Biochemist: The target is a bacterial abasic site processing protein: MCGRYSLGVSPEDLQDFFDLDRIPDSVPRYNIAPSTPVVAIRAIAGLRRADPLRWGLIPHWAKEARSGYSMINARAETVAIKPAFRDAFRRRRCLIPADGFYEWQARPGSRVKQPYFISRADGAPLAMAGLWERWRDPSGDVIESCAVIVTSANPLLRPIHDRMPVLLDPEQFEAWLDPSNGDTESLQGLLRPYPAEYLKAEPVSRSVNDPRHDDAALRDPQSDSESE

The starting minibinder is: DKEEMMKEYFKYLLFLYGKDADKAEEILEESPEIKEKFREAFDKLKEKNKDEPNADVLNVEDIDDETQDELAELVKKWIKKNQ

Computed backbone of the complex, before any changes:
């Protein structure tokens, strides 16, 4: 699963990169985990808006929002047909910004996995493709939630993990975010592994394993001998 | 809790295929072969996630497609038999 990431990008840089209608009310977080509010970008009335959404999608038809029932990822291969995701794929797409994401490499014969931080080689923000839902509980309270769309690993990620988030480029944001865009064939075509040559993967300290650790140094590369 | 996540996924499949999920636990207790197949799928998922820092978060989309289809067919077969 893709279940940890970093958003160290300043609110001003988020506004500039994503062309948001205003500076978002966000703070840097370097170890973002599921079941927490996360920054999600949606097109609302033709404007791009960043709002906090719970990471862990609750289908609008669900009877309960149970904490043990979590849909943090949606598979690109089936997102258009799975009942939990197909309506959101057609009408409720979002972008989930990051400066990078973490994946853990399993090693044969070892209980210890090596975390890697994956980011753009040029230092620009990532834009993870996401889906969102609005769910109303029986008491009338509203929960807005999201899932990250995941695809097969590119050649950079393949030695580390078999899945990766779908990453979009700025020229794709308008078509992806437009809730009236019903060209599902074209949208499905965006859900491909991002080219490996634009990414880097660096081993990081296992301090990231504890989600309570939240400092910029979690992203710092380690030497190969230290990561072993 | 793995057992609770298993029960919630069974409730989800019952709802998806047109049954009231209120009786899900009762159905599982009365259907040991269904319960065992769901338990096997979640045991495998938990084993895959052991030593992950998010080990308490089980994502049902990480269950392989063949197993997801098998579980869905078990639920559909039960519903058809009990209509």
């Amino acid at each position: 699963m893709c279940g940890r990431y970093s958003l160290g990008v300043s609110p001003e840089d988020l506004q500039d990169f994503f062309d948001l209608d205003r500076i978002p009310d966000s703070v840097p977080r370097y170890n973002i985990a599921p079941s927490t509010p996360v920054v999600a970008i949606r097109a609302i009335a033709g404007l791009r808006r960043a709002d906090p959404l719970r990471w862990g999608l609750i289908p609008h038809w669900a009877k309960e929002a149970r904490s043990g029932y979590s849909m943090i990822n949606a598979r690109a291969e089936t997102v258009a047909i799975k009942p939990a995701f197909r309506d959101a794929f057609r009408r409720r797409r979002c972008l989930i910004p990051a400066d990078g994401f973490y994946e853990w490499q399993a090693r044969p014969g070892s209980r210890v996995k090596q975390p890697y931080f994956i980011s753009r080689a040029d230092g620009a923000p990532l834009a993870m493709a996401g889906l969102w839902e609005r769910w109303r509980d029986p008491s009338g309270d509203v929960i807005e939630s999201c899932a990250v769309i995941v695809t097969s690993a590119n050649p950079l990620l393949r030695p580390i993990h078999d899945r990766m988030p779908v990453l979009l480029d700025p020229e794709q944001f308008e078509a992806w975010l437009d809730p009236s865009n019903g060209d599902t064939e074209s949208l499905q075509g965006l859900l491909r592994p991002y080219p490996a040559e634009y990414l880097k993967a660096e081993p990081v300290s296992r301090s990231v394993n504890d989600p309570r650790h939240d400092d910029a140094a979690l992203r710092d590369p380690q030497s190969d001998s230290e990561s072993e | 809790d793995k057992e609770e996540m298993m029960k919630e996924y069974f409730k989800y499949l019952l709802f998806l295929y047109g049954k009231d999920a209120d009786k899900a636990e009762e159905i599982l207790e009365e259907s040991p072969e269904i319960k065992e197949k769901f338990r096997e799928a979640f045991d495998k998922l938990k084993e895959k996630n052991k030593d992950e820092p998010n080990a308490d978060v089980l994502n049902v989309e990480d269950i392989d497609d063949e197993t997801q289809d098998e579980l869905a067919e078990l639920v559909k077969k039960w519903i058809k038999k009990n209509q």

Structural biologist: Every structure and every effect on binding here comes from computation rather than experiment.

Biochemist: What happens to the binder with aspartate in place of Glu52, tyrosine in place of Asn54 and tryptophan in place of Asp62?

Structural biologist: The mutant ranks worse. Originally, Glu52 forms a salt bridge with target Lys113, Asn54 hydrogen-bonds to target Gly3 and Arg4, and Asp62 rests against target Met1. The mutant cannot be placed reliably, so its contacts are unknown.

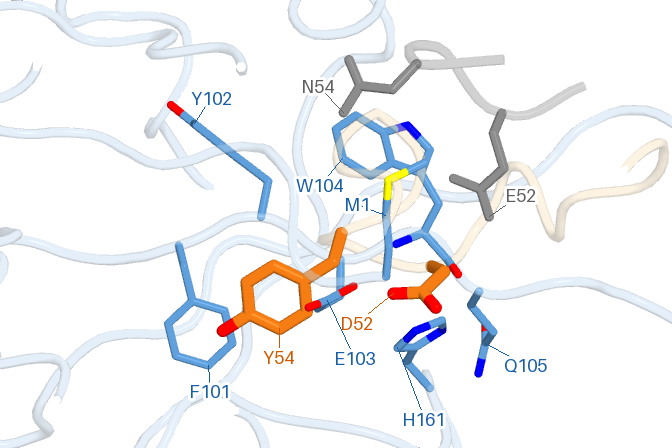
Tyrosine in place of Asn54 and aspartate in place of Glu52, overlaid on the earlier pose, with old side chains gray, new ones orange and target residues, including Met1 and Trp104, blue. Throughout, dashed lines are the polar contacts of just the one model drawn; the text goes by what most predictions agree on, which may be fewer bonds.

Biochemist: And tryptophan in place of Glu52, alone?

Structural biologist: Predicted binding is about the same. The salt bridge to target Lys113 gives way to packing against target Met1 and Gly3, so that charge pair looks replaceable. The starting design remains the incumbent.

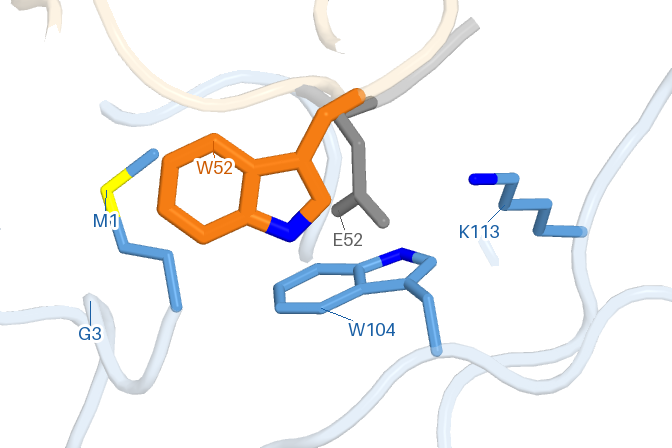
Tryptophan in place of Glu52, with target Met1, Gly3, Trp104 and Lys113.

Biochemist: What about alanine in place of Met5, in the first helix?

Structural biologist: That is predicted to strengthen binding greatly, and becomes the incumbent. Methionine has no stable target contact, whereas alanine nestles against target Gly68 and Tyr69. Binder Tyr9 also gains packing with that tyrosine, while binder Glu8 and Leu58 hydrogen-bond to the backbone of target Gly68 and Ser70, respectively. A small side chain probably lets the helix settle against this target loop.

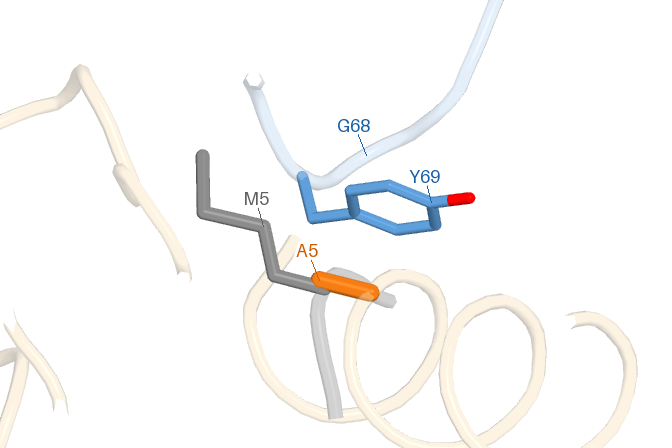
Alanine in place of Met5, with target Gly68 and Tyr69.

Biochemist: How about valine in place of Lys2, lysine in place of Glu4 and serine in place of Glu8?

Structural biologist: This ranks better, and all three first-helix replacements carry forward. Position 2 stays off the interface, while Lys4 newly touches target Gly68. Ser8 keeps glutamate's packing against target Ser67 and Tyr69 but lacks its hydrogen bond. Elsewhere, binder Asp65 gains a salt bridge with target Lys82. No single replacement can take the credit.

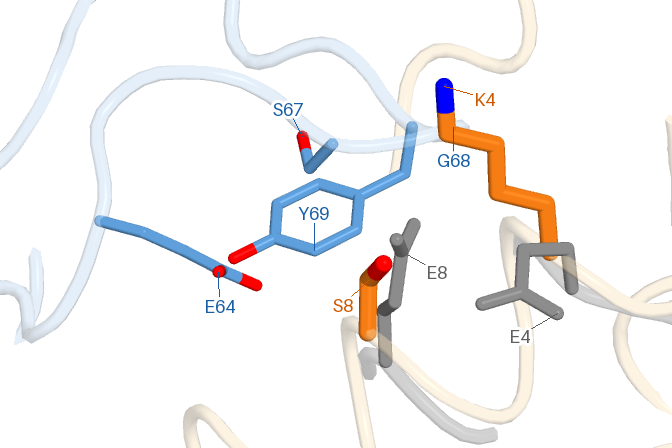
Serine in place of Glu8 and lysine in place of Glu4, with target Glu64, Ser67, Gly68 and Tyr69.

Biochemist: Suppose we have glutamate in place of Asp51, histidine in place of Leu58 and tyrosine in place of Glu61?

Structural biologist: This loop mutant is predicted to bind far more weakly, and its placement is uncertain. In the incumbent, Asp51 only grazes target Arg111, and Leu58 pairs backbones with target Ser70. Glu61 hydrogen-bonds to target Arg75's backbone and forms a salt bridge with target Lys82. Losing that carboxylate is a plausible cause, though it isn't isolated.

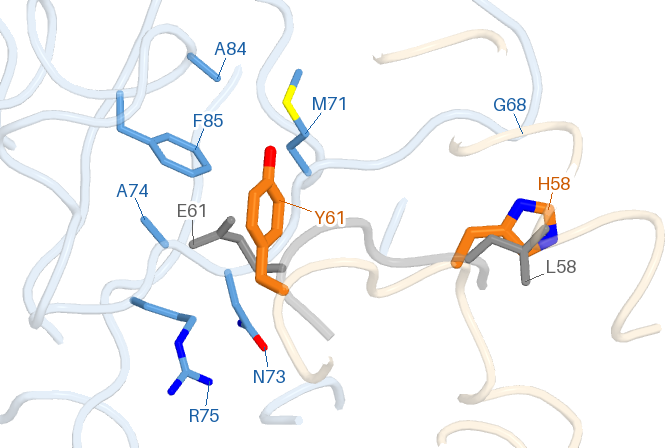
Tyrosine in place of Glu61 and histidine in place of Leu58, with target Met71, Asn73, Arg75 and Phe85.

Biochemist: What of isoleucine in place of Leu58, glutamate in place of Asn59 and histidine in place of Gln68?

Structural biologist: Together they rank far worse. Ile58 preserves the backbone bond to target Ser70. Glu59 bonds to the backbone of target Met71 and Ile72 but loses asparagine's bond to target Asn73. In the fourth helix, His68 lacks glutamine's hydrogen bond to target Lys82, and binder Asp65 loses that lysine too. The new contacts apparently cannot make up for these polar links.

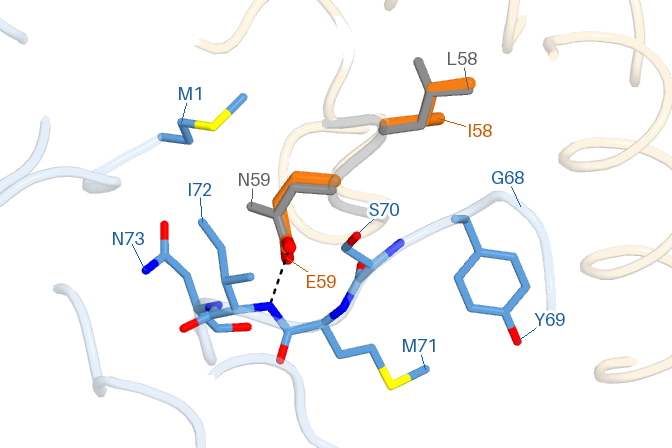
Glutamate in place of Asn59 and isoleucine in place of Leu58, with target Tyr69, Ser70, Met71, Ile72 and Asn73.

Biochemist: And glutamate in place of Asp43, in the third helix?

Structural biologist: The ranking hardly moves. Neither acid holds a target contact, so there is no direct explanation for binder Tyr12 and Val60 losing some packing.

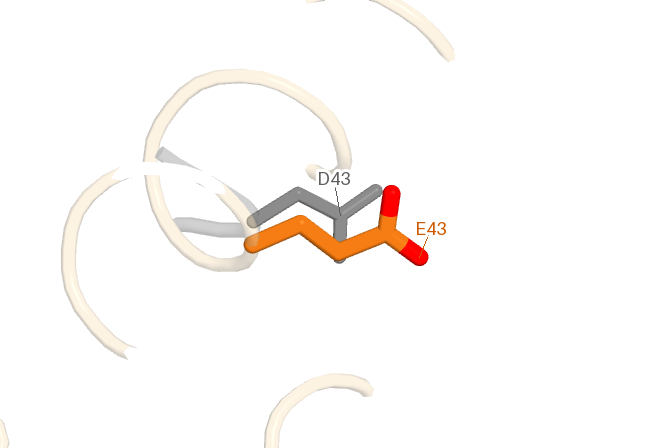
Glutamate in place of Asp43, with no target residue nearby.

Biochemist: What does tyrosine in place of Asn54 do by itself?

Structural biologist: It is predicted to weaken binding sharply. Tyrosine keeps the hydrogen bond to target Gly3's backbone and reaches target Trp104, but gives up both packing and hydrogen bonding with target Arg4. This loop site seems to suit a compact amide better than a bulky ring.

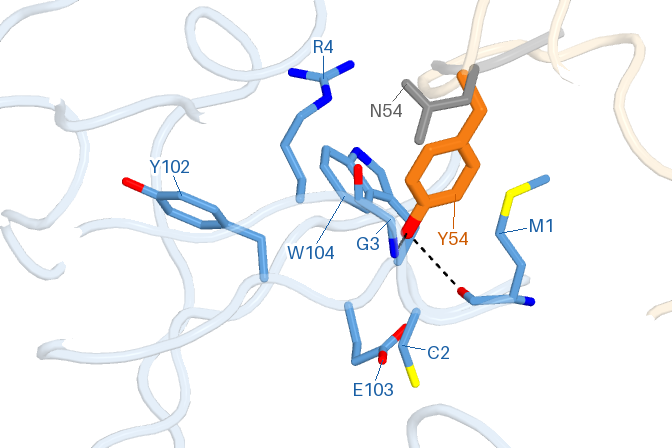
Tyrosine in place of Asn54, with target Met1, Gly3, Arg4 and Trp104.

Biochemist: And glycine in place of Glu52?

Structural biologist: The mutant is predicted to bind more tightly and becomes the incumbent. Glycine merely brushes target Lys113, giving up the salt bridge, while binder Asp62 gains a hydrogen bond to target Met1's backbone. Perhaps glycine's backbone freedom lets the loop sit more comfortably.

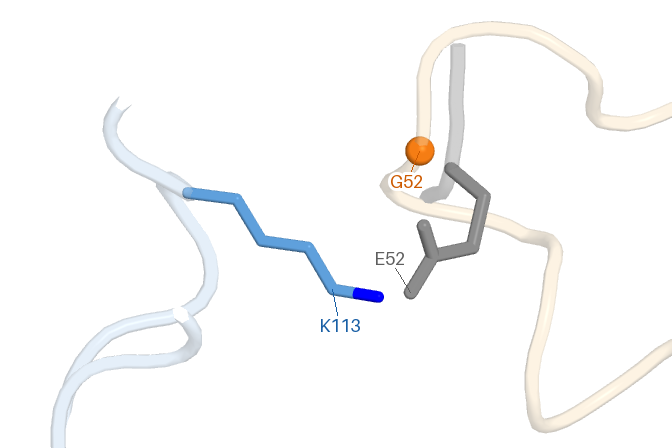
Glycine in place of Glu52, with target Lys113.

Biochemist: How do leucine in place of Asn54, aspartate in place of Glu61 and alanine in place of Asp65 fare?

Structural biologist: They rank much worse, with no trustworthy model of the complex. Leucine's side chain cannot reproduce asparagine's hydrogen bonds to target Gly3 and Arg4. Both original acids pair with target Lys82; one is now shortened and the other removed. Any of these changes could contribute.

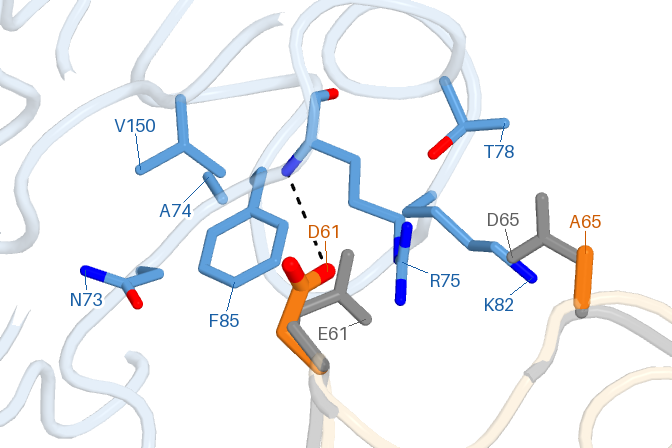
Aspartate in place of Glu61 and alanine in place of Asp65, with target Asn73, Arg75, Lys82 and Phe85.

Biochemist: What about asparagine in place of Asp62?

Structural biologist: Binding is predicted to weaken greatly. Aspartate lies against target Met1 and hydrogen-bonds to its backbone, whereas asparagine scarcely reaches it. Binder Asn54 also loses its packing there, and binder Asn59 its bond to target Ile72. Since aspartate and asparagine are similar in size, the carboxylate itself probably matters at this loop position.

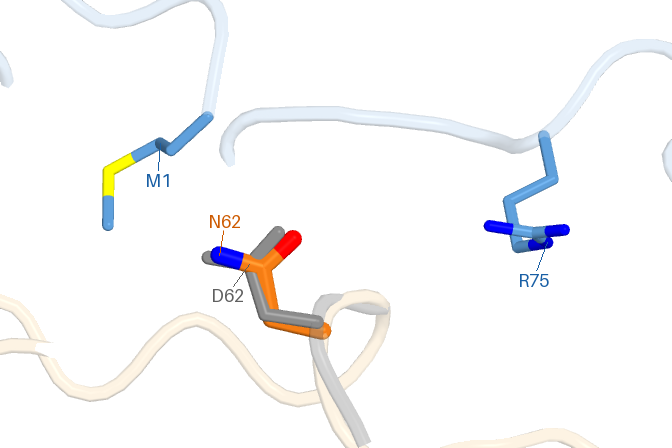
Asparagine in place of Asp62, with target Met1 and Arg75.

Biochemist: And asparagine in place of Ser31?

Structural biologist: It ranks about level with the incumbent, which stays. Neither residue at this loop position engages the target consistently.

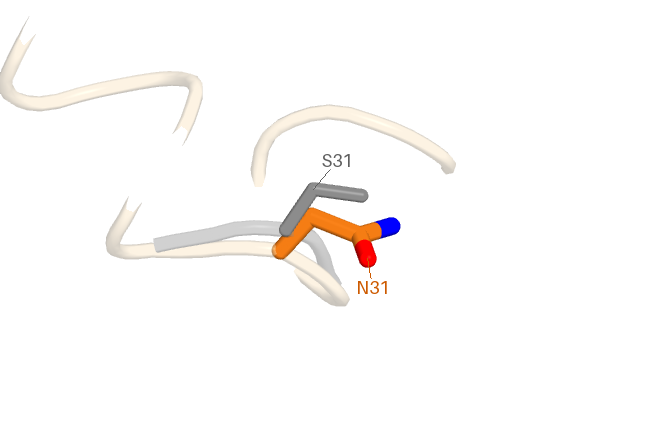
Asparagine in place of Ser31, with no target residue close enough to show.

Biochemist: What comes of glutamate in place of Lys4, alanine in place of Phe15 and aspartate in place of Asn59?

Structural biologist: Predicted binding is essentially unchanged. Glu4 turns a like-charge encounter with target Arg66 into a salt bridge, but Ala15, also in the first helix, loses phenylalanine's packing against target Trp61. Asp59 still touches target Ile72, without the hydrogen bond, and now bonds to target Asn73's backbone. Gains and losses may cancel, and none of these replacements is kept.

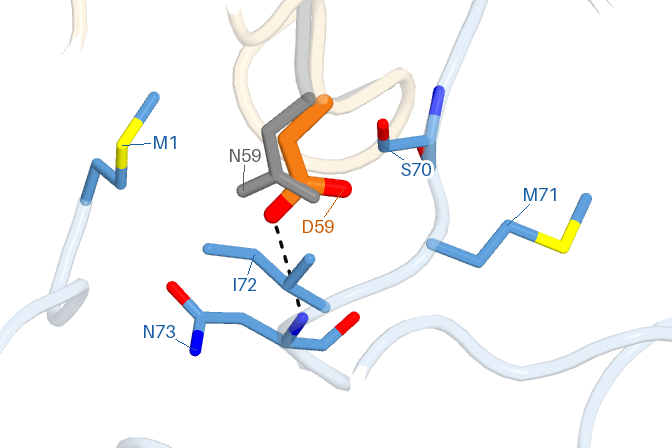
Aspartate in place of Asn59, with target Met71, Ile72 and Asn73.

Biochemist: How about glycine in place of Ala24, in the second helix?

Structural biologist: The rank is much the same. Neither residue has a steady target partner, and contacts shift around target Ser67 and Tyr69 without evident benefit.

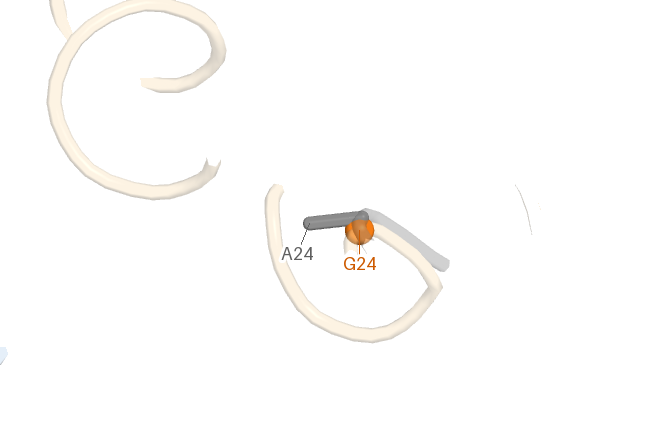
Glycine in place of Ala24, with no target residue in range.

Biochemist: And leucine in place of Lys7?

Structural biologist: Predicted binding barely changes, so the incumbent stands. This first-helix position makes no lasting target contact either way. Elsewhere, binder Asp20 gains a salt bridge with target Lys63, and binder Tyr12 loses contact with target Tyr69.

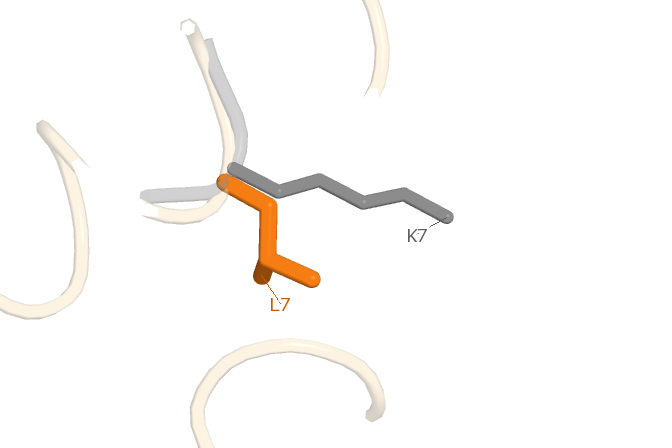
Leucine in place of Lys7, with no target residue nearby.

Biochemist: Which design ranks best overall?

Structural biologist: The one with valine in place of Lys2, lysine in place of Glu4, alanine in place of Met5, serine in place of Glu8 and glycine in place of Glu52. It ranks far better than the start, with a confidently predicted interface.

Its sequence is: DVEKAMKSYFKYLLFLYGKDADKAEEILEESPEIKEKFREAFDKLKEKNKDGPNADVLNVEDIDDETQDELAELVKKWIKKNQ

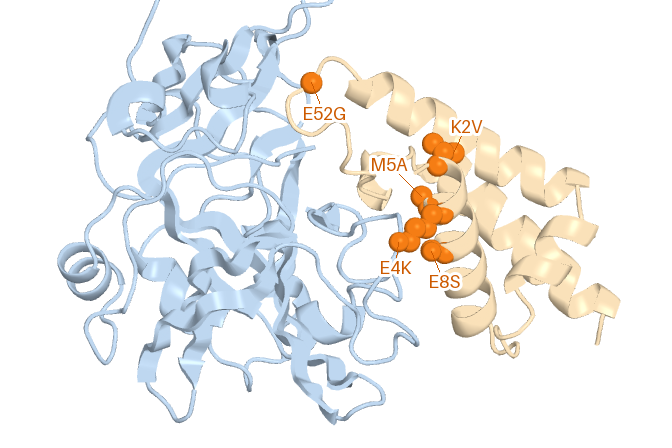
The final complex, with the target pale blue, the binder pale orange and side chains that differ from the start as orange spheres.

Biochemist: So what does this target want from a binder?

Structural biologist: The predictions favor a first helix lying snugly against target Gly68 and Tyr69, with a small residue, alanine, at binder position 5. Binder Tyr12, Phe15 and Leu16 cover target Trp61, although Phe15 can go in one combination without a net cost.

In the binder's loop, they favor flexible glycine at 52, asparagine at 54 for target Gly3 and Arg4, and aspartate at 62 for target Met1. Binder Leu58 and Val60 pair backbones with target Ser70. The predictions also support keeping a short polar residue at binder position 59, and binder Glu61, Asp65 and Gln68 around target Lys82, though that evidence comes from combined replacements.

They argue against a bulky ring at 54, a neutral amide at 62 and combinations that strip target Lys82 of its partners. Single replacements away from the interface offer no clear predicted gain.